# Design review of an antibody Fv against CcdB

The target was the toxin CcdB from Sphingomonas.

Target sequence: MARFDVHLMPSGDLALDCQSDQLEYLASRFTVPLVPEDEIASRIAVLHPTFEVSGERLVMATHLSGAVPARVLGTAIASLKAHEYEIQRALDTLTGY

Starting Fv, numbered sequentially along each chain: VH: EVQLVQSGAEVKKPGESLKISCKGSGYTSTISWIGWVRQMPGKGLEWMGMIDPASQDIRYSPSFQGQVTISADKSITTAYLQWSSLKASDTAMYYCARYLIRSSKGPESPWGQGTLVTVSS VL: DIVMTQTPLSSPVTLGQPASISCRSSQSLLFFFGIDYLSWLQQRPGQPPRLLIYKASNRASGVPDRFSGSGAGTDFTLKISRVEAEDVGVYYCMQTLFTPWTFGGGTKVEIK

A model of the two together, with the target as the first chain:
Amino acid sequence: MARFDVHLMPSGDLALDCQSDQLEYLASRFTVPLVPEDEIASRIAVLHPTFEVSGERLVMATHLSGAVPARVLGTAIASLKAHEYEIQRALDTLTGY
Amino acid sequence: EVQLVQSGAEVKKPGESLKISCKGSGYTSTISWIGWVRQMPGKGLEWMGMIDPASQDIRYSPSFQGQVTISADKSITTAYLQWSSLKASDTAMYYCARYLIRSSKGPESPWGQGTLVTVSS
Amino acid sequence: DIVMTQTPLSSPVTLGQPASISCRSSQSLLFFFGIDYLSWLQQRPGQPPRLLIYKASNRASGVPDRFSGSGAGTDFTLKISRVEAEDVGVYYCMQTLFTPWTFGGGTKVEIK
Repeated sequence: MARFDVHLMPSGDLALDCQSDQLEYLASRFTVPLVPEDEIASRIAVLHPTFEVSGERLVMATHLSGAVPARVLGTAIASLKAHEYEIQRALDTLTGY
Repeated sequence: EVQLVQSGAEVKKPGESLKISCKGSGYTSTISWIGWVRQMPGKGLEWMGMIDPASQDIRYSPSFQGQVTISADKSITTAYLQWSSLKASDTAMYYCARYLIRSSKGPESPWGQGTLVTVSS
Repeated sequence: DIVMTQTPLSSPVTLGQPASISCRSSQSLLFFFGIDYLSWLQQRPGQPPRLLIYKASNRASGVPDRFSGSGAGTDFTLKISRVEAEDVGVYYCMQTLFTPWTFGGGTKVEIK
């Protein structure tokens, strides 16, 4: 598993892995759910960027971020590495600045 | 626009085989699953299972495992529900529905229009 | 399998009055990210079901604001603030947390 991989959770949600690859040895991963656009009622543009994942428009729900056990992450179905600066900006917005 | 168009109503006898279809259009299907729901006459809804046409991954409800076969074309436009030997208790309406991702909010509207299957002697 | 129990089985209601439908799950539907994986469907007579509410309280696109969902964990409620003639039909709750996905037994809403 790698940072910015998109995983399918047991619940059917997609989780964006935002954890540093240097911390792969930890038993948990810091993740953010990717949700359909209509699930975010009050979008904040920089905090909630939209990405195309496998032909679908999905929103990074940064305010719902959290740690999940690495063992519950399902198959990686995509990577958002090409969008790393937008993702980092969203995370920075959540934590300050 | 998203459409799911199901094959027409069927009248069958016990022991006959049947394959019904659900043809999807108006969406990219690489992360969309197609699922099947049974509604027996005057009864509620029962989830039967689903397929990811892209990966061919299939998930069955335990109640339907071994009772039906769910399949799809290598193209991701058509899913199928199939019986090798119909029973009178298979008389029901069968709906197909699309699940974006495996089902984070359940089956997306619109559903298929339904296929009525009647099995009687 | 997660068992979903709906009450009442039938809800006759006067036009313009509220209706309330209860759904209880045999285990918590709360998962990571603080989300309850409970949906509400409406099936009008002779039609396929349609999605009304997802993740306990979110209205699907095109659903009027007289429909609202609430609850968490194991106890959930669908409310129709003022019932209209077009709201006649059967309402189902559905859990989407773990397969097999399961439905409540349905609640028939009808005008009395």

All structures were generated by a model, and all effects on binding were predicted from them rather than measured.

## 1. Light-chain Phe32Trp

In CDR-L1, light-chain Phe32 lay against target Val68 and Pro69. With tryptophan there, the mutant ranked worse than the starting design. No reliable pose emerged, so crowding by the larger ring was only a possible explanation.

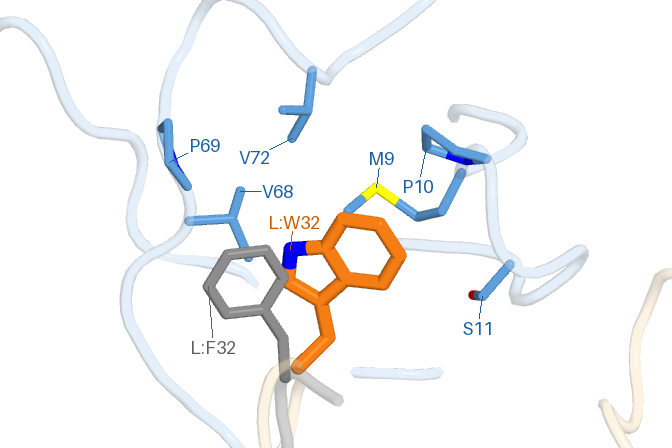
Light-chain Phe32Trp, with the old side chain gray, the new one orange and target residues, including Val68 and Pro69, blue. These views use one predicted model apiece and draw its polar contacts as dashes; the description keeps to bonds found in a majority of the models.

## 2. Heavy-chain Leu100Phe

Heavy-chain Leu100, in CDR-H3, had no consistent contact with the target. Predicted binding was weaker with phenylalanine. The complex could not be modelled with confidence, leaving the cause open.

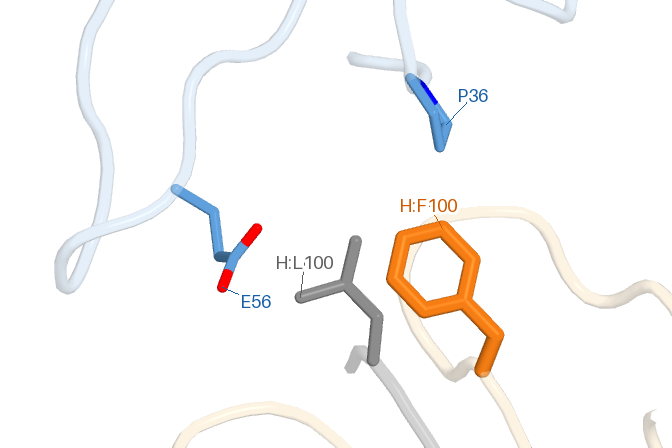
Heavy-chain Leu100Phe with target Pro36 and Glu56.

## 3. Heavy-chain Leu100Val

The same leucine became the smaller, branched valine, and this mutant ranked worse. Its pose was uncertain too. Since both larger and smaller replacements lost ground, leucine may have helped shape the loop.

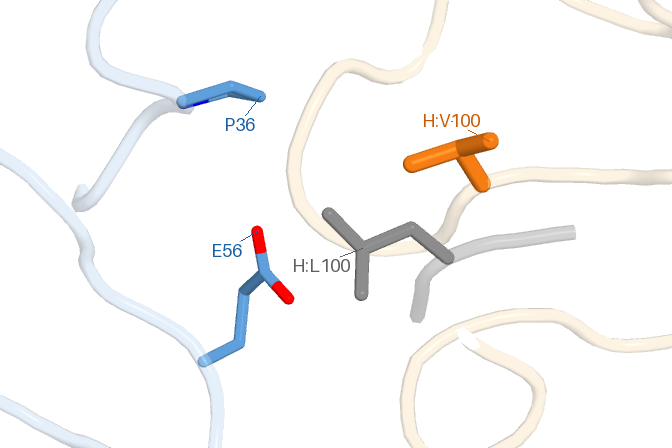
Heavy-chain Leu100Val with target Pro36 and Glu56.

## 4. Heavy-chain Asp52Asn and light-chain Asp36Asn

Two aspartates, in CDR-H2 and CDR-L1, became neutral amides; neither had touched the target consistently. The pair was predicted to be advantageous, and this mutant became the parent sequence.

Neither asparagine made a lasting contact. Elsewhere, heavy-chain Arg102 reached target Pro36, heavy-chain Ser104 hydrogen-bonded to target Asp13, and light-chain Phe32 met target Val72, while heavy-chain Lys105 lost its salt bridge to target Asp38. Removing negative charge plausibly suited this acidic surface, though neither mutation could be credited alone.

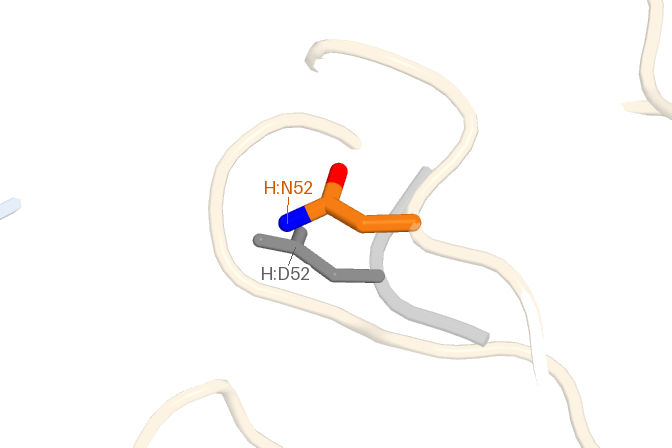
Heavy-chain Asp52Asn, with no target residue near enough to draw.

## 5. Light-chain Phe98Leu

The ring of light-chain Phe98, in CDR-L3, rested on target Pro10. The leucine mutant was expected to be a far weaker binder than the parent sequence. It gave no dependable pose, but aromatic rings stack well on proline, and leucine may have been a poor substitute.

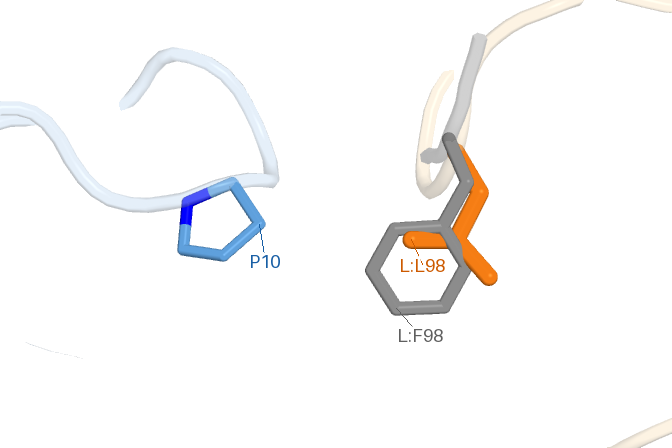
Light-chain Phe98Leu beside target Pro10.

## 6. Heavy-chain Ser103Ala and light-chain Phe98Glu

Heavy-chain Ser103, in CDR-H3, shared a backbone hydrogen bond with target Gly12, while light-chain Phe98 covered target Pro10. Changing them to alanine and glutamate made predicted binding much weaker.

Heavy-chain Ala103 touched target Ser11 and bonded to its backbone instead, and heavy-chain Ser104 lost its bond to target Asp13. The glutamate found no stable partner. Loss of the ring was a likely contributor, given the leucine result, and the added negative charge may have compounded it.

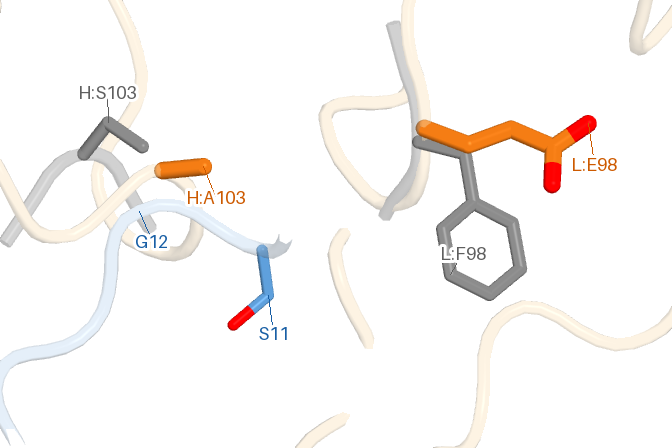
Heavy-chain Ser103Ala and light-chain Phe98Glu with target Ser11 and Gly12, the old binder overlaid on the new pose.

## 7. Heavy-chain Ala54Leu and Arg102Ser

Heavy-chain Ala54, in CDR-H2, had no regular partner, whereas Arg102, in CDR-H3, lay along target Leu14, Pro36 and Leu58 and formed a salt bridge with target Glu56. The double mutant was inferior by the score.

The new leucine added no firm contact. Serine still touched both target leucines but lacked the proline contact and salt bridge, which may have explained the decline.

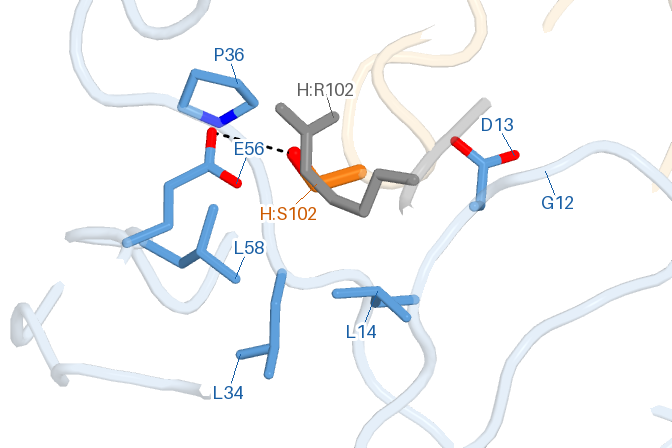
Heavy-chain Arg102Ser among target residues including Leu14, Pro36, Glu56 and Leu58.

## 8. Heavy-chain Ser104Ala and light-chain Tyr54Arg

Heavy-chain Ser104, in CDR-H3, hydrogen-bonded to target Asp13, and light-chain Tyr54, in the framework, leaned on target Glu39. With alanine and arginine in their places, the mutant ranked far worse. It could not be placed reliably on the target; losing the hydroxyl, the ring or both may have mattered.

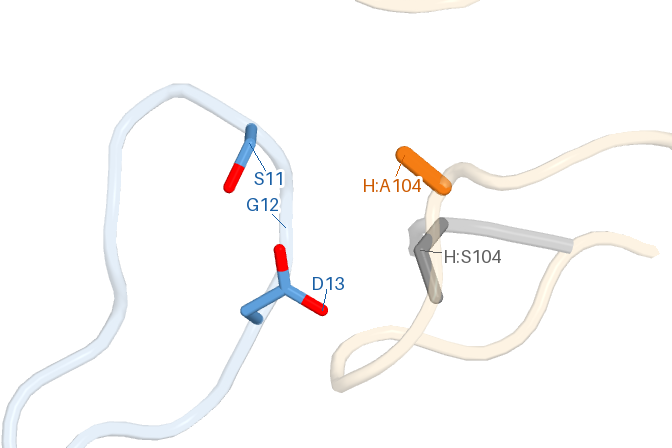
Heavy-chain Ser104Ala with target Ser11, Gly12 and Asp13.

## 9. Heavy-chain Arg102Ile and Ser103Ile

Isoleucines replaced heavy-chain Arg102, which touched target Leu14, Pro36, Glu56 and Leu58, and heavy-chain Ser103, whose backbone bonded to target Gly12. The combination was predicted to be severely damaging. No trustworthy pose was obtained, but isoleucine cannot form a salt bridge, and adjacent branched residues may have strained the loop.

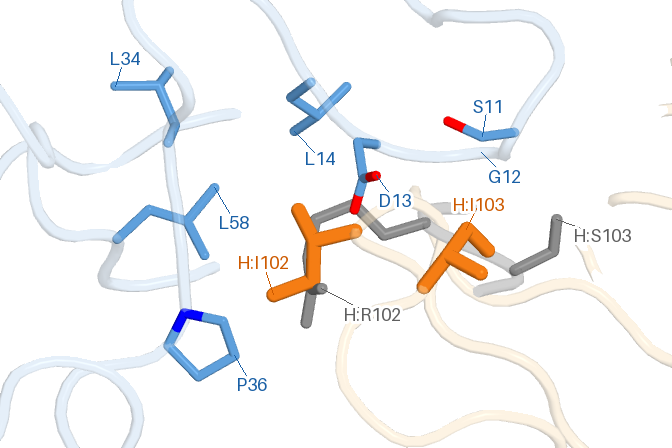
Heavy-chain Arg102Ile and Ser103Ile with target residues including Gly12, Leu14 and Pro36.

## 10. Heavy-chain Pro107Arg

Heavy-chain Pro107, in CDR-H3, made no sustained target contact. Arginine there gave far stronger predicted binding and was carried into the parent sequence.

The arginine had no steady partner either, but the pose shifted. In CDR-H1, heavy-chain Ser29 gained a hydrogen bond to target Glu56, and heavy-chain Ile31 settled against target Leu8 and Ile77. Heavy-chain Ser103 and Ser104 gave up their bonds to target Gly12 and Asp13. Releasing proline's backbone constraint may have allowed a better fit, and positive charge may have complemented the acidic surface.

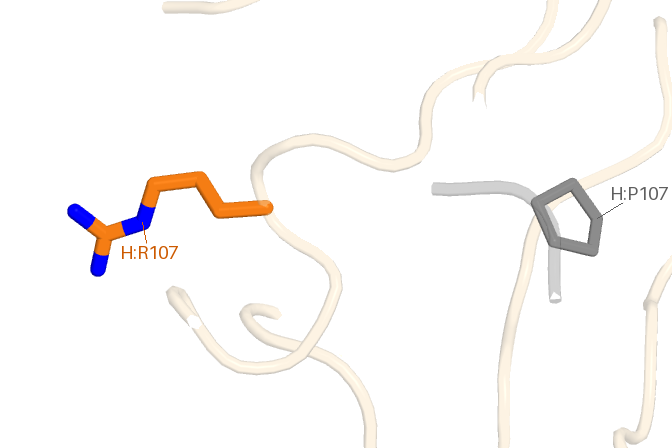
Heavy-chain Pro107Arg, the old binder overlaid on the new pose, with no target residue near enough to draw.

## 11. Heavy-chain Asp57Ser and Arg102Lys

Heavy-chain Asp57, in CDR-H2, grazed target Gly74 and Thr75, while heavy-chain Arg102 touched target Leu14 and Pro36 and paired with Glu56. The mutant bearing serine and lysine ranked about level with the parent sequence and was not kept.

Serine had no lasting contact. Lysine stayed on target Pro36 and formed a salt bridge with target Asp38, suggesting that another long, positive side chain could serve by using a different acid.

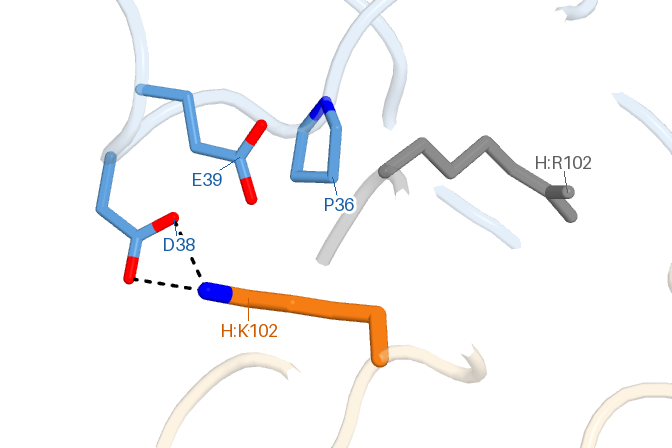
Heavy-chain Arg102Lys with target Pro36, Asp38 and Glu39, the old binder overlaid on the new pose.

## 12. Heavy-chain Arg102Val and light-chain Thr96Trp

Valine replaced the same salt-bridging arginine, and tryptophan replaced light-chain Thr96, a CDR-L3 residue that brushed target Pro10 and Ser11. This mutant was expected to be a weaker binder.

Valine retained only target Leu14. The new tryptophan lay against target Ser11, and light-chain Trp101 lost its hydrogen bond to the backbone of target Pro10. Although heavy-chain Arg107 gained a salt bridge to target Asp38, the lost charge or added bulk apparently outweighed it.

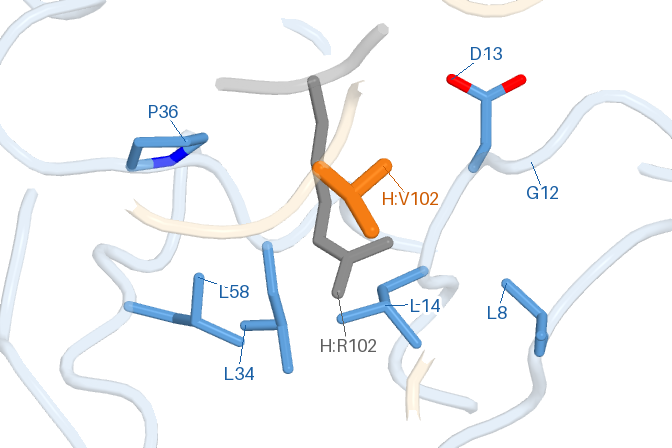
Heavy-chain Arg102Val with target residues including Leu14, Pro36 and Leu58.

## 13. Heavy-chain Ser55Ala

Heavy-chain Ser55, in CDR-H2, sat against target Thr75. The alanine mutant was superior by the score and became the parent sequence. The contacts were unchanged and did not explain the gain; possibly a methyl group was easier to bury than an unpaired hydroxyl.

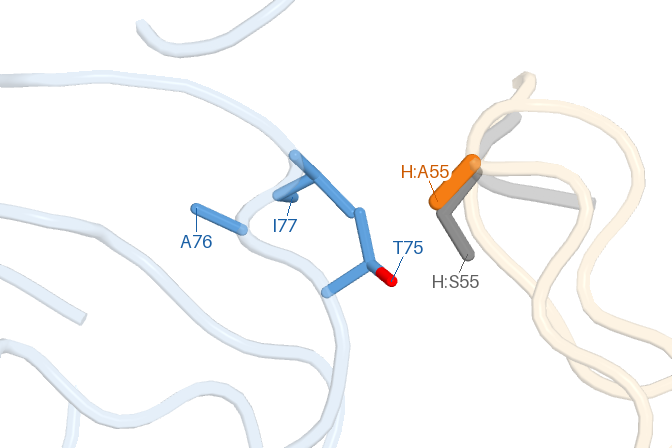
Heavy-chain Ser55Ala with target Thr75, Ala76 and Ile77.

## 14. Light-chain Trp101Lys

Light-chain Trp101, in CDR-L3, hydrogen-bonded to the backbone of target Pro10. Lysine in its place was predicted to be damaging.

The bond survived, and light-chain Lys55 gained a salt bridge to target Glu39. However, light-chain Phe31, Phe33 and Phe98 lost contact with target Pro69, Val32 and Val72, respectively. The bulky indole may have helped position those rings.

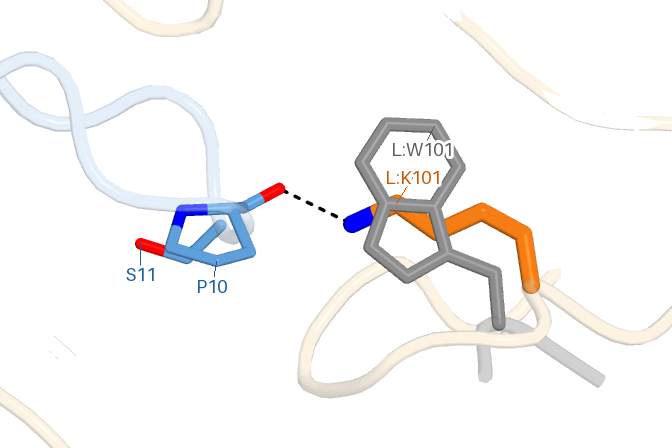
Light-chain Trp101Lys with target Pro10 and Ser11.

## 15. Light-chain Trp101Phe

Phenylalanine kept an aromatic ring at this position but lacked the nitrogen that bonded to target Pro10. The mutant ranked worse. Its ring touched the proline without a hydrogen bond, and the same light-chain phenylalanine contacts disappeared. Neither a donor nor a smaller ring alone seemed able to replace tryptophan.

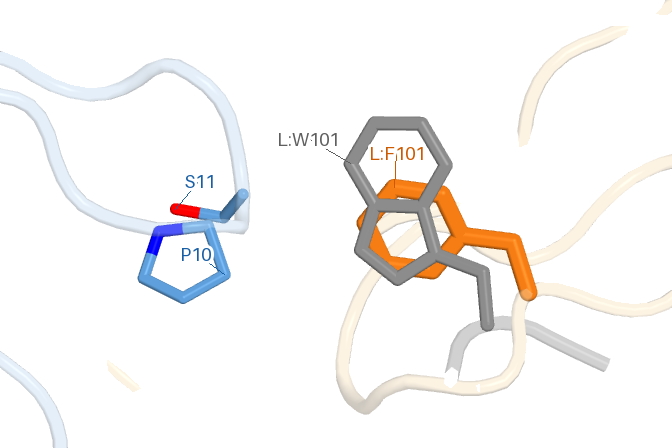
Light-chain Trp101Phe with target Pro10 and Ser11.

## 16. Heavy-chain Ser103Val

In the parent sequence, heavy-chain Ser103 now rested on target Pro36. Valine was predicted to be tolerated, with little change in rank, and was not adopted.

It made no regular contact, and heavy-chain Arg102 lost target Leu14 and Glu56. New hydrogen bonds from heavy-chain Tyr99 and Ile101 to the target backbone at Ser11 and Gly12 may have compensated.

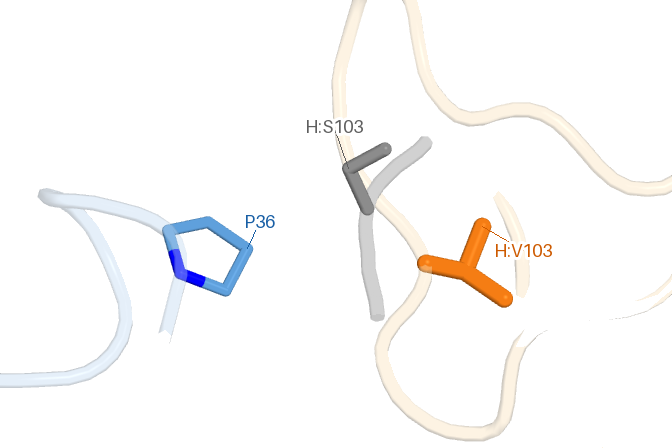
Heavy-chain Ser103Val with target Pro36.

## 17. Heavy-chain Tyr99Ser

Heavy-chain Tyr99, in CDR-H3, only skimmed target Ser11 and Gly12. Predicted binding weakened with serine. The new residue had no stable contact, heavy-chain Arg102 lost target Leu14, and light-chain Phe31 and Phe33 lost target Pro69 and Val32. The tyrosine may therefore have supported the surrounding loops.

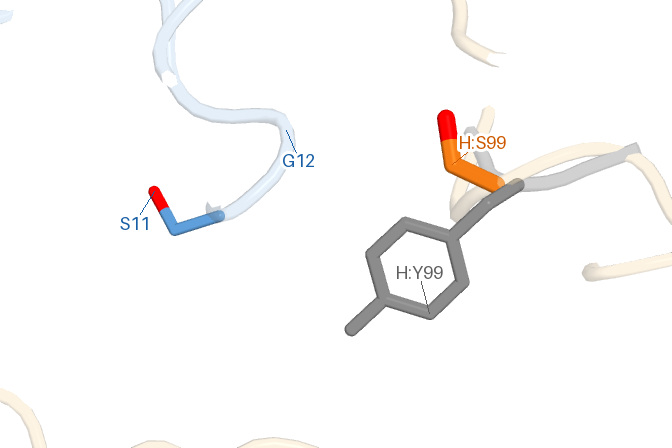
Heavy-chain Tyr99Ser with target Ser11 and Gly12.

## The final design

The best design was mutant 13, combining heavy-chain Asp52Asn, Ser55Ala and Pro107Arg with light-chain Asp36Asn. It ranked far better than the start, and its interface was modelled with confidence.

Final sequence: VH: EVQLVQSGAEVKKPGESLKISCKGSGYTSTISWIGWVRQMPGKGLEWMGMINPAAQDIRYSPSFQGQVTISADKSITTAYLQWSSLKASDTAMYYCARYLIRSSKGRESPWGQGTLVTVSS VL: DIVMTQTPLSSPVTLGQPASISCRSSQSLLFFFGINYLSWLQQRPGQPPRLLIYKASNRASGVPDRFSGSGAGTDFTLKISRVEAEDVGVYYCMQTLFTPWTFGGGTKVEIK

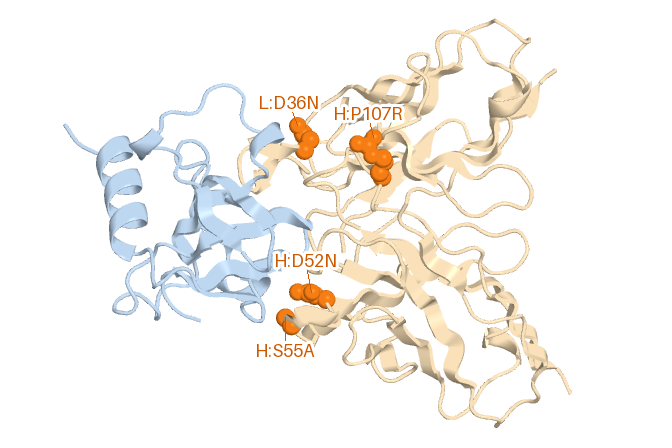
The final complex, with the target pale blue, the binder pale orange and side chains that differ from the start as orange spheres.

## What the predictions favored

The predictions favored aromatic residues around target Met9 to Asp13 and Val68 to Val72. Light-chain Phe32, Phe98 and Trp101 each outranked every replacement tried. Heavy-chain Trp33 and light-chain Phe31, Phe33 and Tyr37 also lined this surface, while heavy-chain Ser29 and Ile31 engaged target Glu56 and Leu8, though none of these was mutated.

Near target Pro36, Asp38 and Glu56, a long, positive side chain appeared preferable at heavy-chain position 102, although every test there included a second mutation. Small alanine was favored at heavy-chain 55 against target Thr75, as were arginine over proline at heavy-chain 107 and the paired asparagines at heavy-chain 52 and light-chain 36. Heavy-chain 103 accepted serine or valine.

The predictions argued against removing or resizing the tested light-chain rings, making heavy-chain 102 short and neutral, or treating heavy-chain Tyr99 and Leu100 as dispensable because they had little direct contact with the target.